# Side-chain requirements of a minibinder for a TubC docking domain

The binder covers two regions of its target, a TubC N-terminal docking domain-containing protein from Bacillaceae. Its two strands lie along an exposed strand edge, while its two helices cover an aromatic-rich patch bordered by charged residues. All structures and binding effects described here are computed, not measured.

Target sequence: MDLTRFLHQLDNHRIDIWVSGDDLLVGMEESIALPDSTRNYIHTNRQQIKRRLLNNTFAQERNWNVANFGEVYWYQYSSSGYVFIERNNDKTVDVYRCRFDKYQKATNIKGLHENIPFAKAYQKAKSFLKWFYSKNPHLKKGKY

Starting binder, 64 residues: MKEKRVKVKRKRVKSLTSSEEREFREALRKVRKGKDDEAAPQLLKLAKKGKKKIEVLNLVAIKI

Co-folded model of the target and the binder:
């Protein structure tokens, strides 16, 4: 089963999963027992689950938006400018930016890097954002 | 012994529906390729919708 689909199924049942230190925790409503198939999936895919959850938490702590359980991360850096980190698979993402003009057309689409780890993609995005805000100090919006 | 269960409060952001997630991904693909000017308004609409309300869940946590 695809990891994003698995996380979506957990959310549909109001089951939460998160990393705390070295531990992986599952929270559920008091009346619910965690199914054996769910336990087995978590044990089999432990590393992949931890990686996704840590990346999602990392992005959220820096005011990035996390869409579809980490299939896409995005940050709006101006009224028209966006940086996207789009997942290819459990290990790699693409990072790119674009602007939407006054007619809501996508313009200035710039691929920064493809098929790289999330941490590297974030660093590339951060480098662009640092440059952008150095040129536009009146627009500084906080943490990224 | 049985697993130790601890009560916790967790924040939940309401997700887009499965249909809306597919639309978001398709719109993003179109924007990236420059194929459809109408995809950008849809992308922005869905992105905004996904930030609606934070729900607090009262859960029982176990260590996995």
């Amino acid at each position: 089963m695809d990891l994003t689909r698995f996380l979506h199924q957990l959310d549909n049942h109001r089951i939460d999963i998160w990393v705390s230190g070295d531990d992986l925790l599952v929270g559920m409503e008091e009346s619910i027992a965690l199914p054996d198939s769910t336990r087995n999936y978590i044990h089999t895919n432990r590393q992949q689950i931890k990686r996704r959850l840590l990346n999602n938490t990392f992005a959220q702590e820096r005011n990035w938006n996390v869409a579809n359980f980490g299939e896409v991360y995005w940050y709006q850096y101006s009224s028209s400018g966006y940086v996207f980190i789009e997942r290819n698979n459990d290990k790699t993402v693409d990072v790119y930016r674009c602007r939407f003009d006054k007619y809501q057309k996508a313009t200035n689409i710039k691929g920064l890097h493809e098929n790289i780890p999330f941490a590297k993609a974030y660093q590339k995005a951060k480098s662009f954002l640092k440059w952008f805000y150095s040129k536009n100090p009146h627009l500084k919006k906080g943490k990224y | 012994m049985k697993e130790k269960r601890v009560k916790v409060k967790r924040k939940r952001v309401k997700s887009l529906t499965s249909s809306e997630e597919r639309e978001f991904r398709e719109a993003l693909r179109k924007v990236r390729k420059g194929k459809d000017d109408e995809a950008a308004p849809q992308l922005l609409k869905l992105a905004k919708k996904g930030k609606k309300k934070i729900e607090v869940l009262n859960l029982v946590a176990i260590k996995i």

Mutations always refer to the binder. Each design is built on and compared with the baseline, the best sequence so far.

## 1. R10Y/A47L

R10Y/A47L is strongly disfavored by the calculation, and no reliable pose emerges. In the baseline, R10 on strand 1 forms a salt bridge with target D16 and rests against W18, while A47 on helix 2 touches target W74. Tyrosine cannot supply that charge, but the two effects are inseparable here.

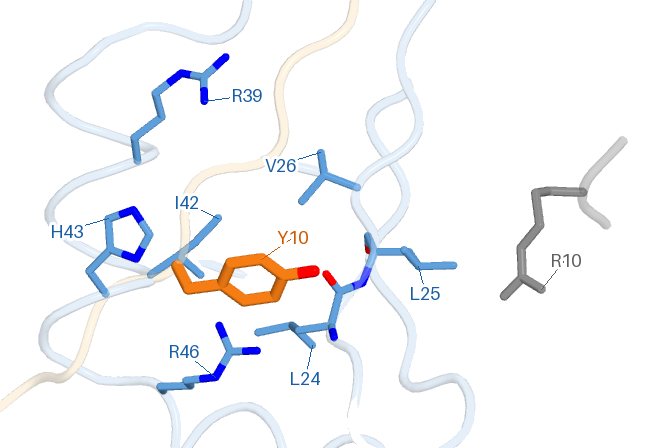
R10Y, overlaid on the baseline pose, with target L24, V26 and R39; close-ups show old side chains gray, new ones orange and target residues blue. Here and below, any dashes link polar atoms that lie close in one sampled model; the text follows the consensus of the predictions, so the two can differ.

## 2. R32W/A40Y

R32W/A40Y is expected to hurt. R32 on helix 1 pairs with three target acids, E86, D94 and E114, whereas tryptophan only packs on Y96 and G111. On helix 2, Y40 extends beyond target F100 to Y96, A106 and I109. The added packing apparently cannot replace the salt bridges.

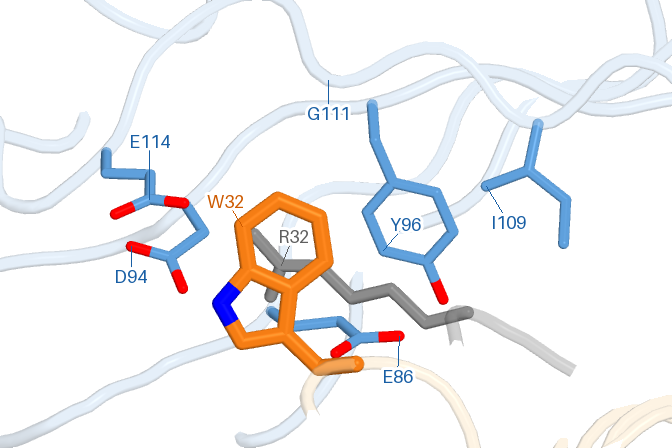
R32W with target E86, D94, Y96 and E114.

## 3. R10I/A61L

The calculation heavily disfavors R10I/A61L, leaving the pose uncertain. Isoleucine removes the charge facing target D16. A61 on strand 2 sits against target W18, where leucine may be too bulky.

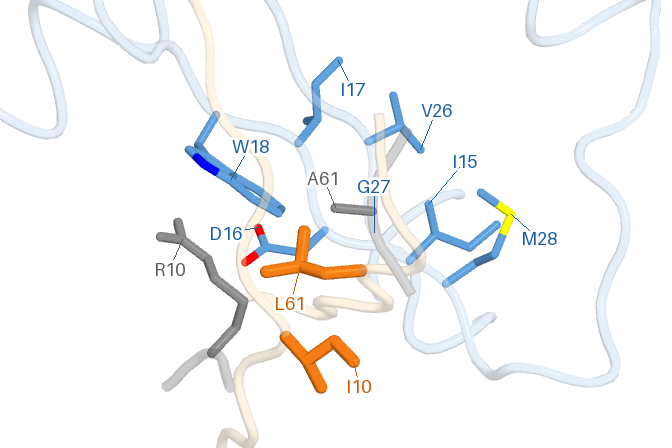
A61L and R10I, overlaid on the baseline pose, with target D16 and W18.

## 4. E3R/I64K

E3R/I64K is computed to be very unfavorable and yields no dependable pose. E3R puts a positive charge where the binder's N-terminal loop pairs with target R39. I64K puts another at the C-terminus, where isoleucine packs on target V26 and I42, close to R46. Either could plausibly cause repulsion.

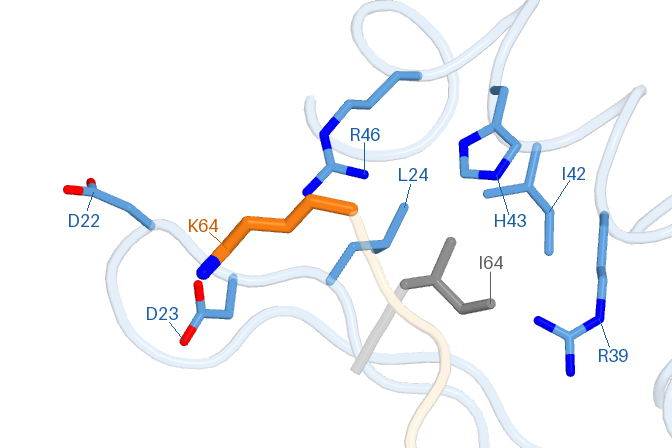
I64K, overlaid on the baseline pose, with target R39, I42 and R46.

## 5. R12W/E55P

R12W/E55P is expected to hurt considerably. On strand 1, W12 packs along target D11, R14, I15 and D16 and hydrogen-bonds to D11, but lacks arginine's salt bridge to it. P55 loses glutamate's bridge to target R14 and, having no amide hydrogen, may also disturb strand 2.

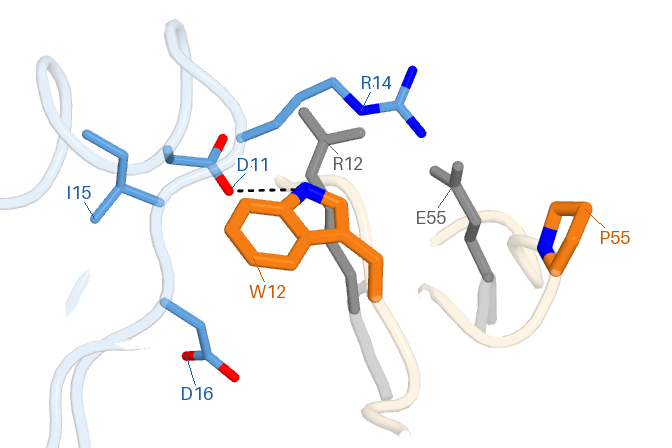
R12W and E55P with target D11 and R14.

## 6. R5Q/F24I

R5Q/F24I is disfavored by the calculation. Loop residue R5 only grazes target E30, and glutamine makes no lasting contact. On helix 1, F24 spans target A67 and V72, while isoleucine reaches only V72, suggesting poorer coverage of this nonpolar site.

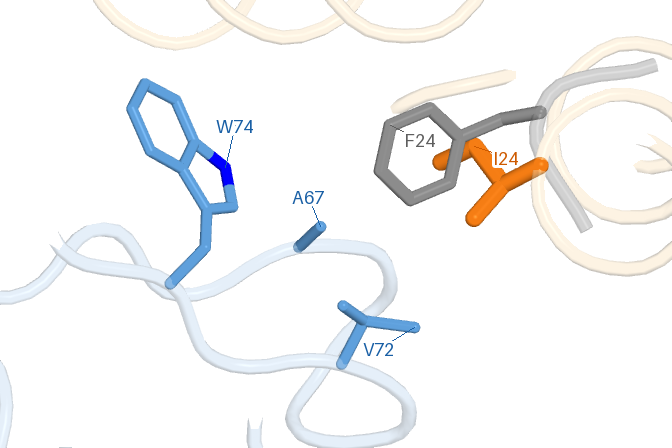
F24I with target A67 and V72.

## 7. E26K/P41K

E26K/P41K is expected to help and becomes the baseline. Position 26 on helix 1 has no persistent target contact with either residue, and K41 packs on target Q104 as proline did. Binder R25 gains packing on target E86. These contacts explain little, though removing proline may steady helix 2.

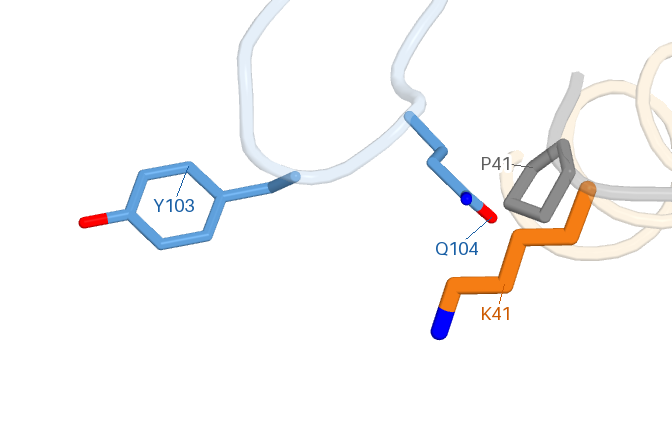
P41K with target Y103 and Q104.

## 8. R10W/L59K

The calculation strongly disfavors R10W/L59K. W10 still packs on target D16 and W18 but loses the salt bridge. On strand 2, K59 takes over the pairing with D16 and keeps leucine's contacts with target G27 and M28, though not E29. Binder E55 also loses its bridge to target R14. Relocating the charge does not appear to compensate.

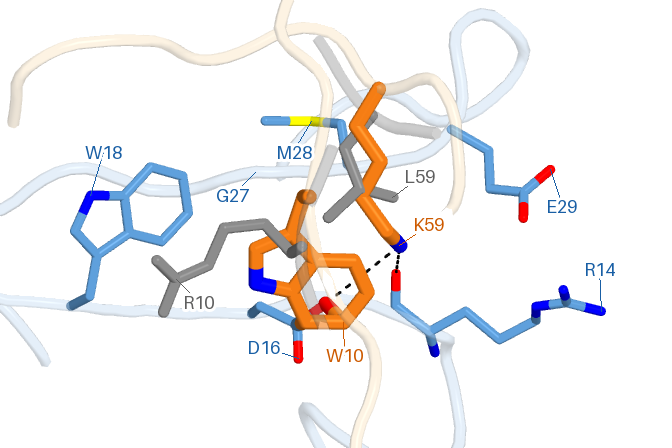
L59K and R10W with target D16, W18, G27 and M28.

## 9. L57E/K63Q

L57E/K63Q, both on strand 2, is computed to be unfavorable. Glutamate gives up leucine's marginal contact with target R14. Q63 still packs on target D23 and L25, but a hydrogen bond to D23 replaces lysine's salt bridge, probably a weaker interaction.

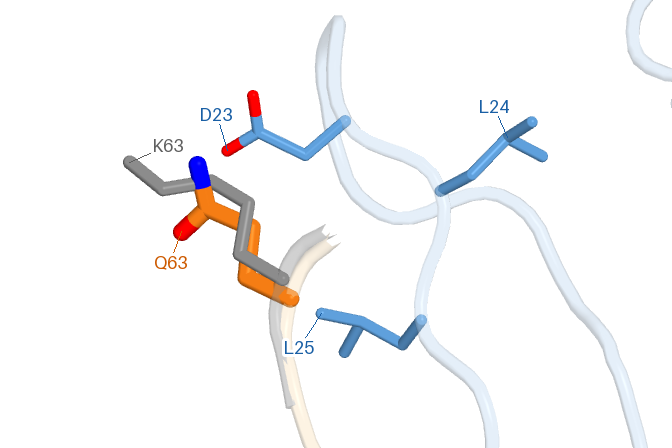
K63Q with target D23 and L25.

## 10. A40H/L59A

A large penalty is expected from A40H/L59A. Histidine adds target A106 to alanine's contact with F100. A59, however, scarcely reaches target M28, where leucine covered G27 through E29. Binder R25 and L28 also lose their respective contacts with target E86 and Y96, so the cost may involve both regions.

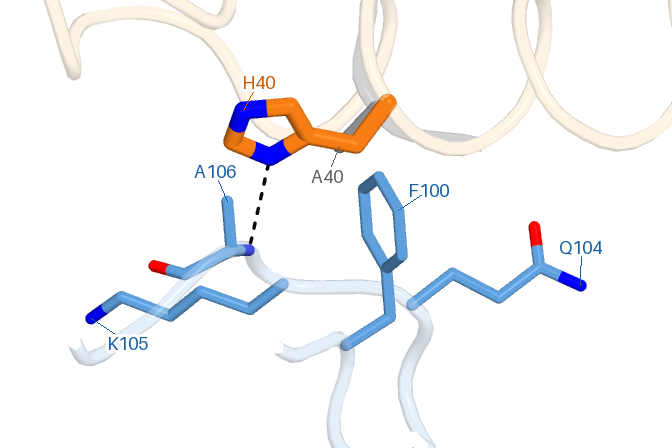
A40H with target F100 and A106.

## 11. E21M/F24R

E21M/F24R, on helix 1, is computed to be highly unfavorable. Methionine still packs on target N68 but loses glutamate's hydrogen bond to its backbone and the contact with H8. Arginine keeps only V72 of phenylalanine's target partners, A67, V72 and W74, and brings charge to a nonpolar site. Binder R25 again loses target E86.

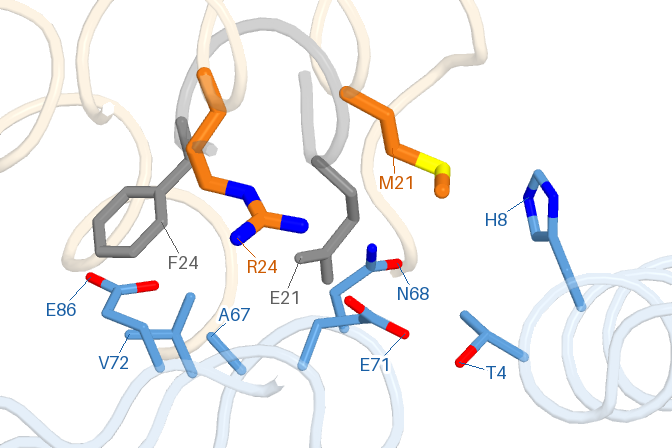
F24R and E21M with target H8, A67, N68 and V72.

## 12. R10F/I62E

R10F/I62E is expected to hurt greatly, and its pose cannot be assigned with confidence. Phenylalanine removes the charge opposite target D16. I62 on strand 2 pairs with the backbone of target V26 and packs on M28, a setting likely to suit glutamate poorly.

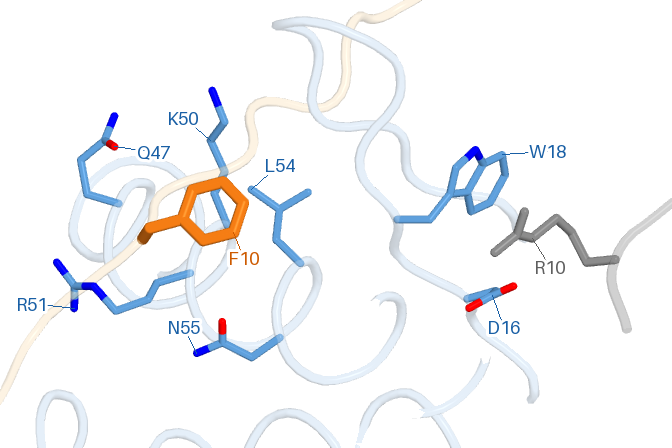
R10F, overlaid on the baseline pose, with target D16 and W18.

## 13. E3D/E21D

E3D/E21D is computed to be roughly neutral, and the baseline stands. D3 preserves the salt bridge with target R39. D21 still packs on target H8 and N68, with its hydrogen bond moving from the N68 backbone to H8. Shorter acids seem adequate at both positions.

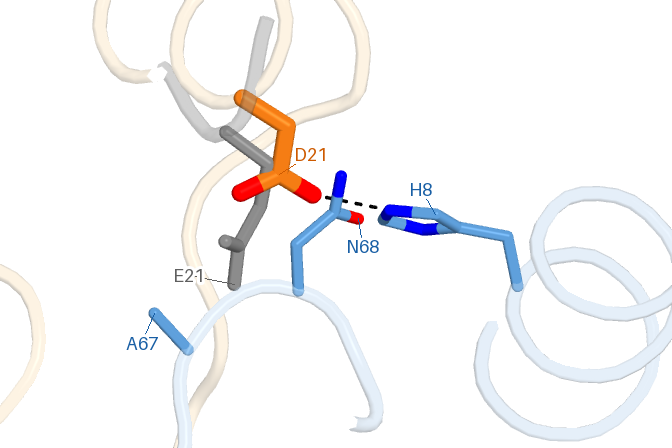
E21D with target H8 and N68.

## 14. E21N/K52Q

The calculation favors E21N/K52Q, and both mutations are carried forward. N21 hydrogen-bonds to target H8 and N68, whereas glutamate bonded only to the N68 backbone. An amide can both donate and accept, which may suit this polar pair. Loop position 52 makes no stable target contact before or after, so its contribution is unknown.

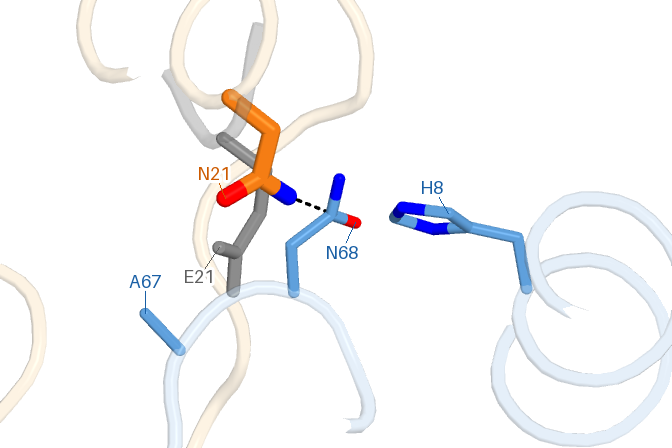
E21N with target H8 and N68.

## 15. L57Y/A61V

L57Y/A61V is markedly disfavored by the calculation. Y57, like leucine, remains peripheral, just brushing target R14 and D16. V61 adds target L25 to the W18 contact, but binder V8 loses W18 and binder R10 stops packing on D16. As in design 3, a larger residue at 61 may crowd the site.

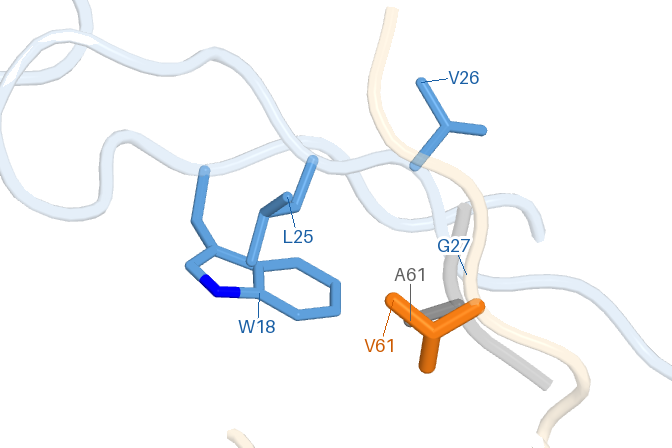
A61V with target W18 and L25.

## 16. F24L/L28P

F24L/L28P is expected to hurt severely. L24 retains phenylalanine's contacts with target A67 and V72. P28 keeps only E86 of leucine's target partners, V72, F84, E86 and Y96, and binder R25 loses its bridge to E86. Proline is the likelier cause, since it sheds packing and may distort helix 1.

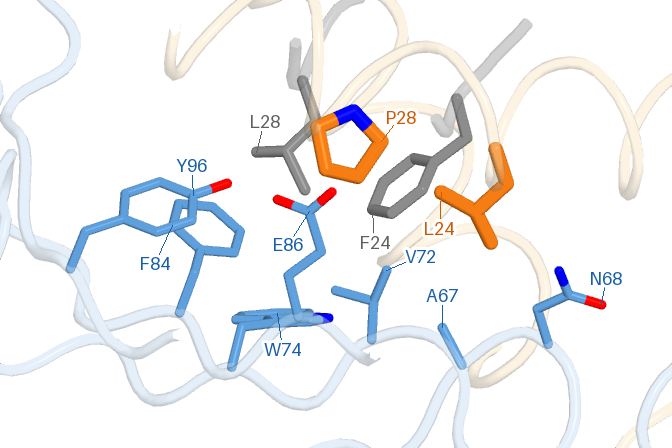
L28P and F24L with target V72, F84, E86 and Y96.

## 17. S15P/V56T

S15P/V56T is expected to make little difference and is not retained. In its loop, P15 packs on target D11 and F69, which serine only skims. Position 56 on strand 2 stays off the interface. Nearby, binder R12 gains a salt bridge to target D16 as R10 loses packing there, so gains and losses may cancel.

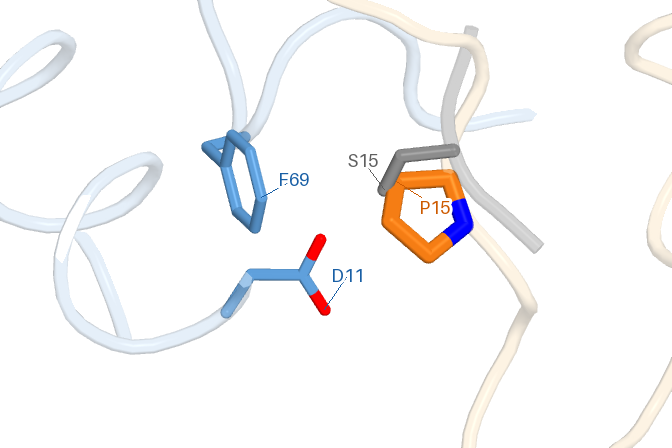
S15P with target D11 and F69.

## 18. A47L/K48E

A47L/K48E, on helix 2, is computed to be favorable and becomes the baseline. Alanine touches only target W74, whereas leucine packs on W74, Y82 and F84, plausibly filling an aromatic hollow. Neither residue at 48 makes lasting target contact, while binder Q52 gains a hydrogen bond to target N65. The result suggests that R10Y was the main liability in design 1, although the backgrounds differ.

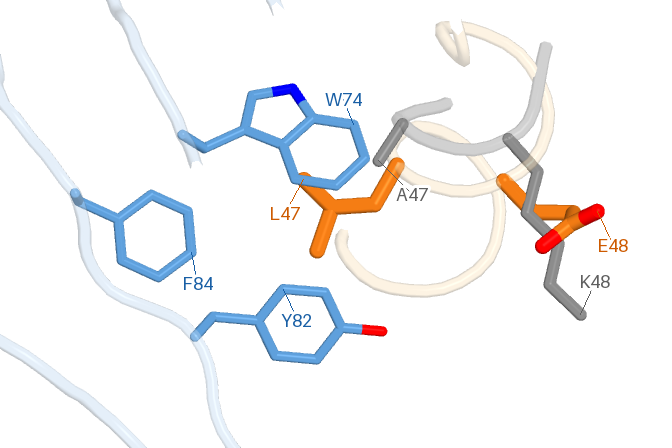
A47L and K48E with target W74, Y82 and F84.

## The resulting binder

The best design carries E21N/E26K/P41K/A47L/K48E/K52Q. The calculation strongly favors it over the start and models its interface confidently.

Its sequence: MKEKRVKVKRKRVKSLTSSENREFRKALRKVRKGKDDEAAKQLLKLLEKGKQKIEVLNLVAIKI

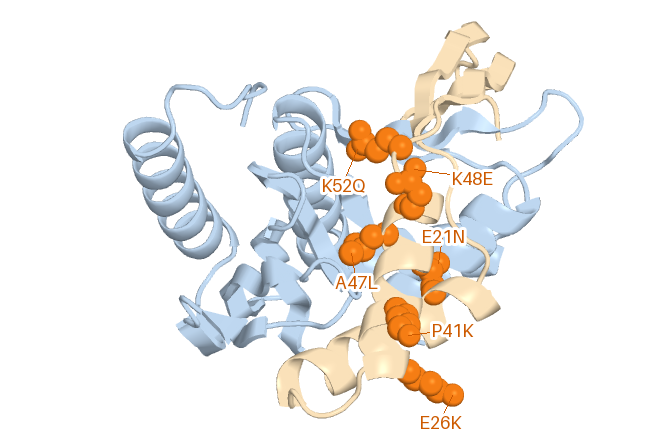
The final complex, with the target pale blue, the binder pale orange and side chains that differ from the start as orange spheres.

## What the target wants

Because the mutations came in pairs, preferences at single positions are inferences. Along the strand edge, the predictions favor backbone pairing of binder V60, I62 and I64 with target M28, V26 and L24. They favor nonpolar side chains at binder 59, 62 and 64, and alanine at 61 against target W18.

On the aromatic-rich patch, they favor binder F24 over target A67 and V72, L28 against F84 and Y96, and L47 among W74, Y82 and F84. Binder position 40, facing target F100, appears best left small, and 21 polar, with asparagine toward target N68.

Around these contacts, the predictions favor complementary charge: binder R10, R12 and K63 opposite target D16, D11 and D23, binder R32 in the target's E86, D94 and E114 cluster, and an acid at binder 3 facing target R39. They disfavor trading salt bridges for aromatic bulk, placing charges at nonpolar contacts, enlarging position 61 and putting proline within helix 1 or strand 2.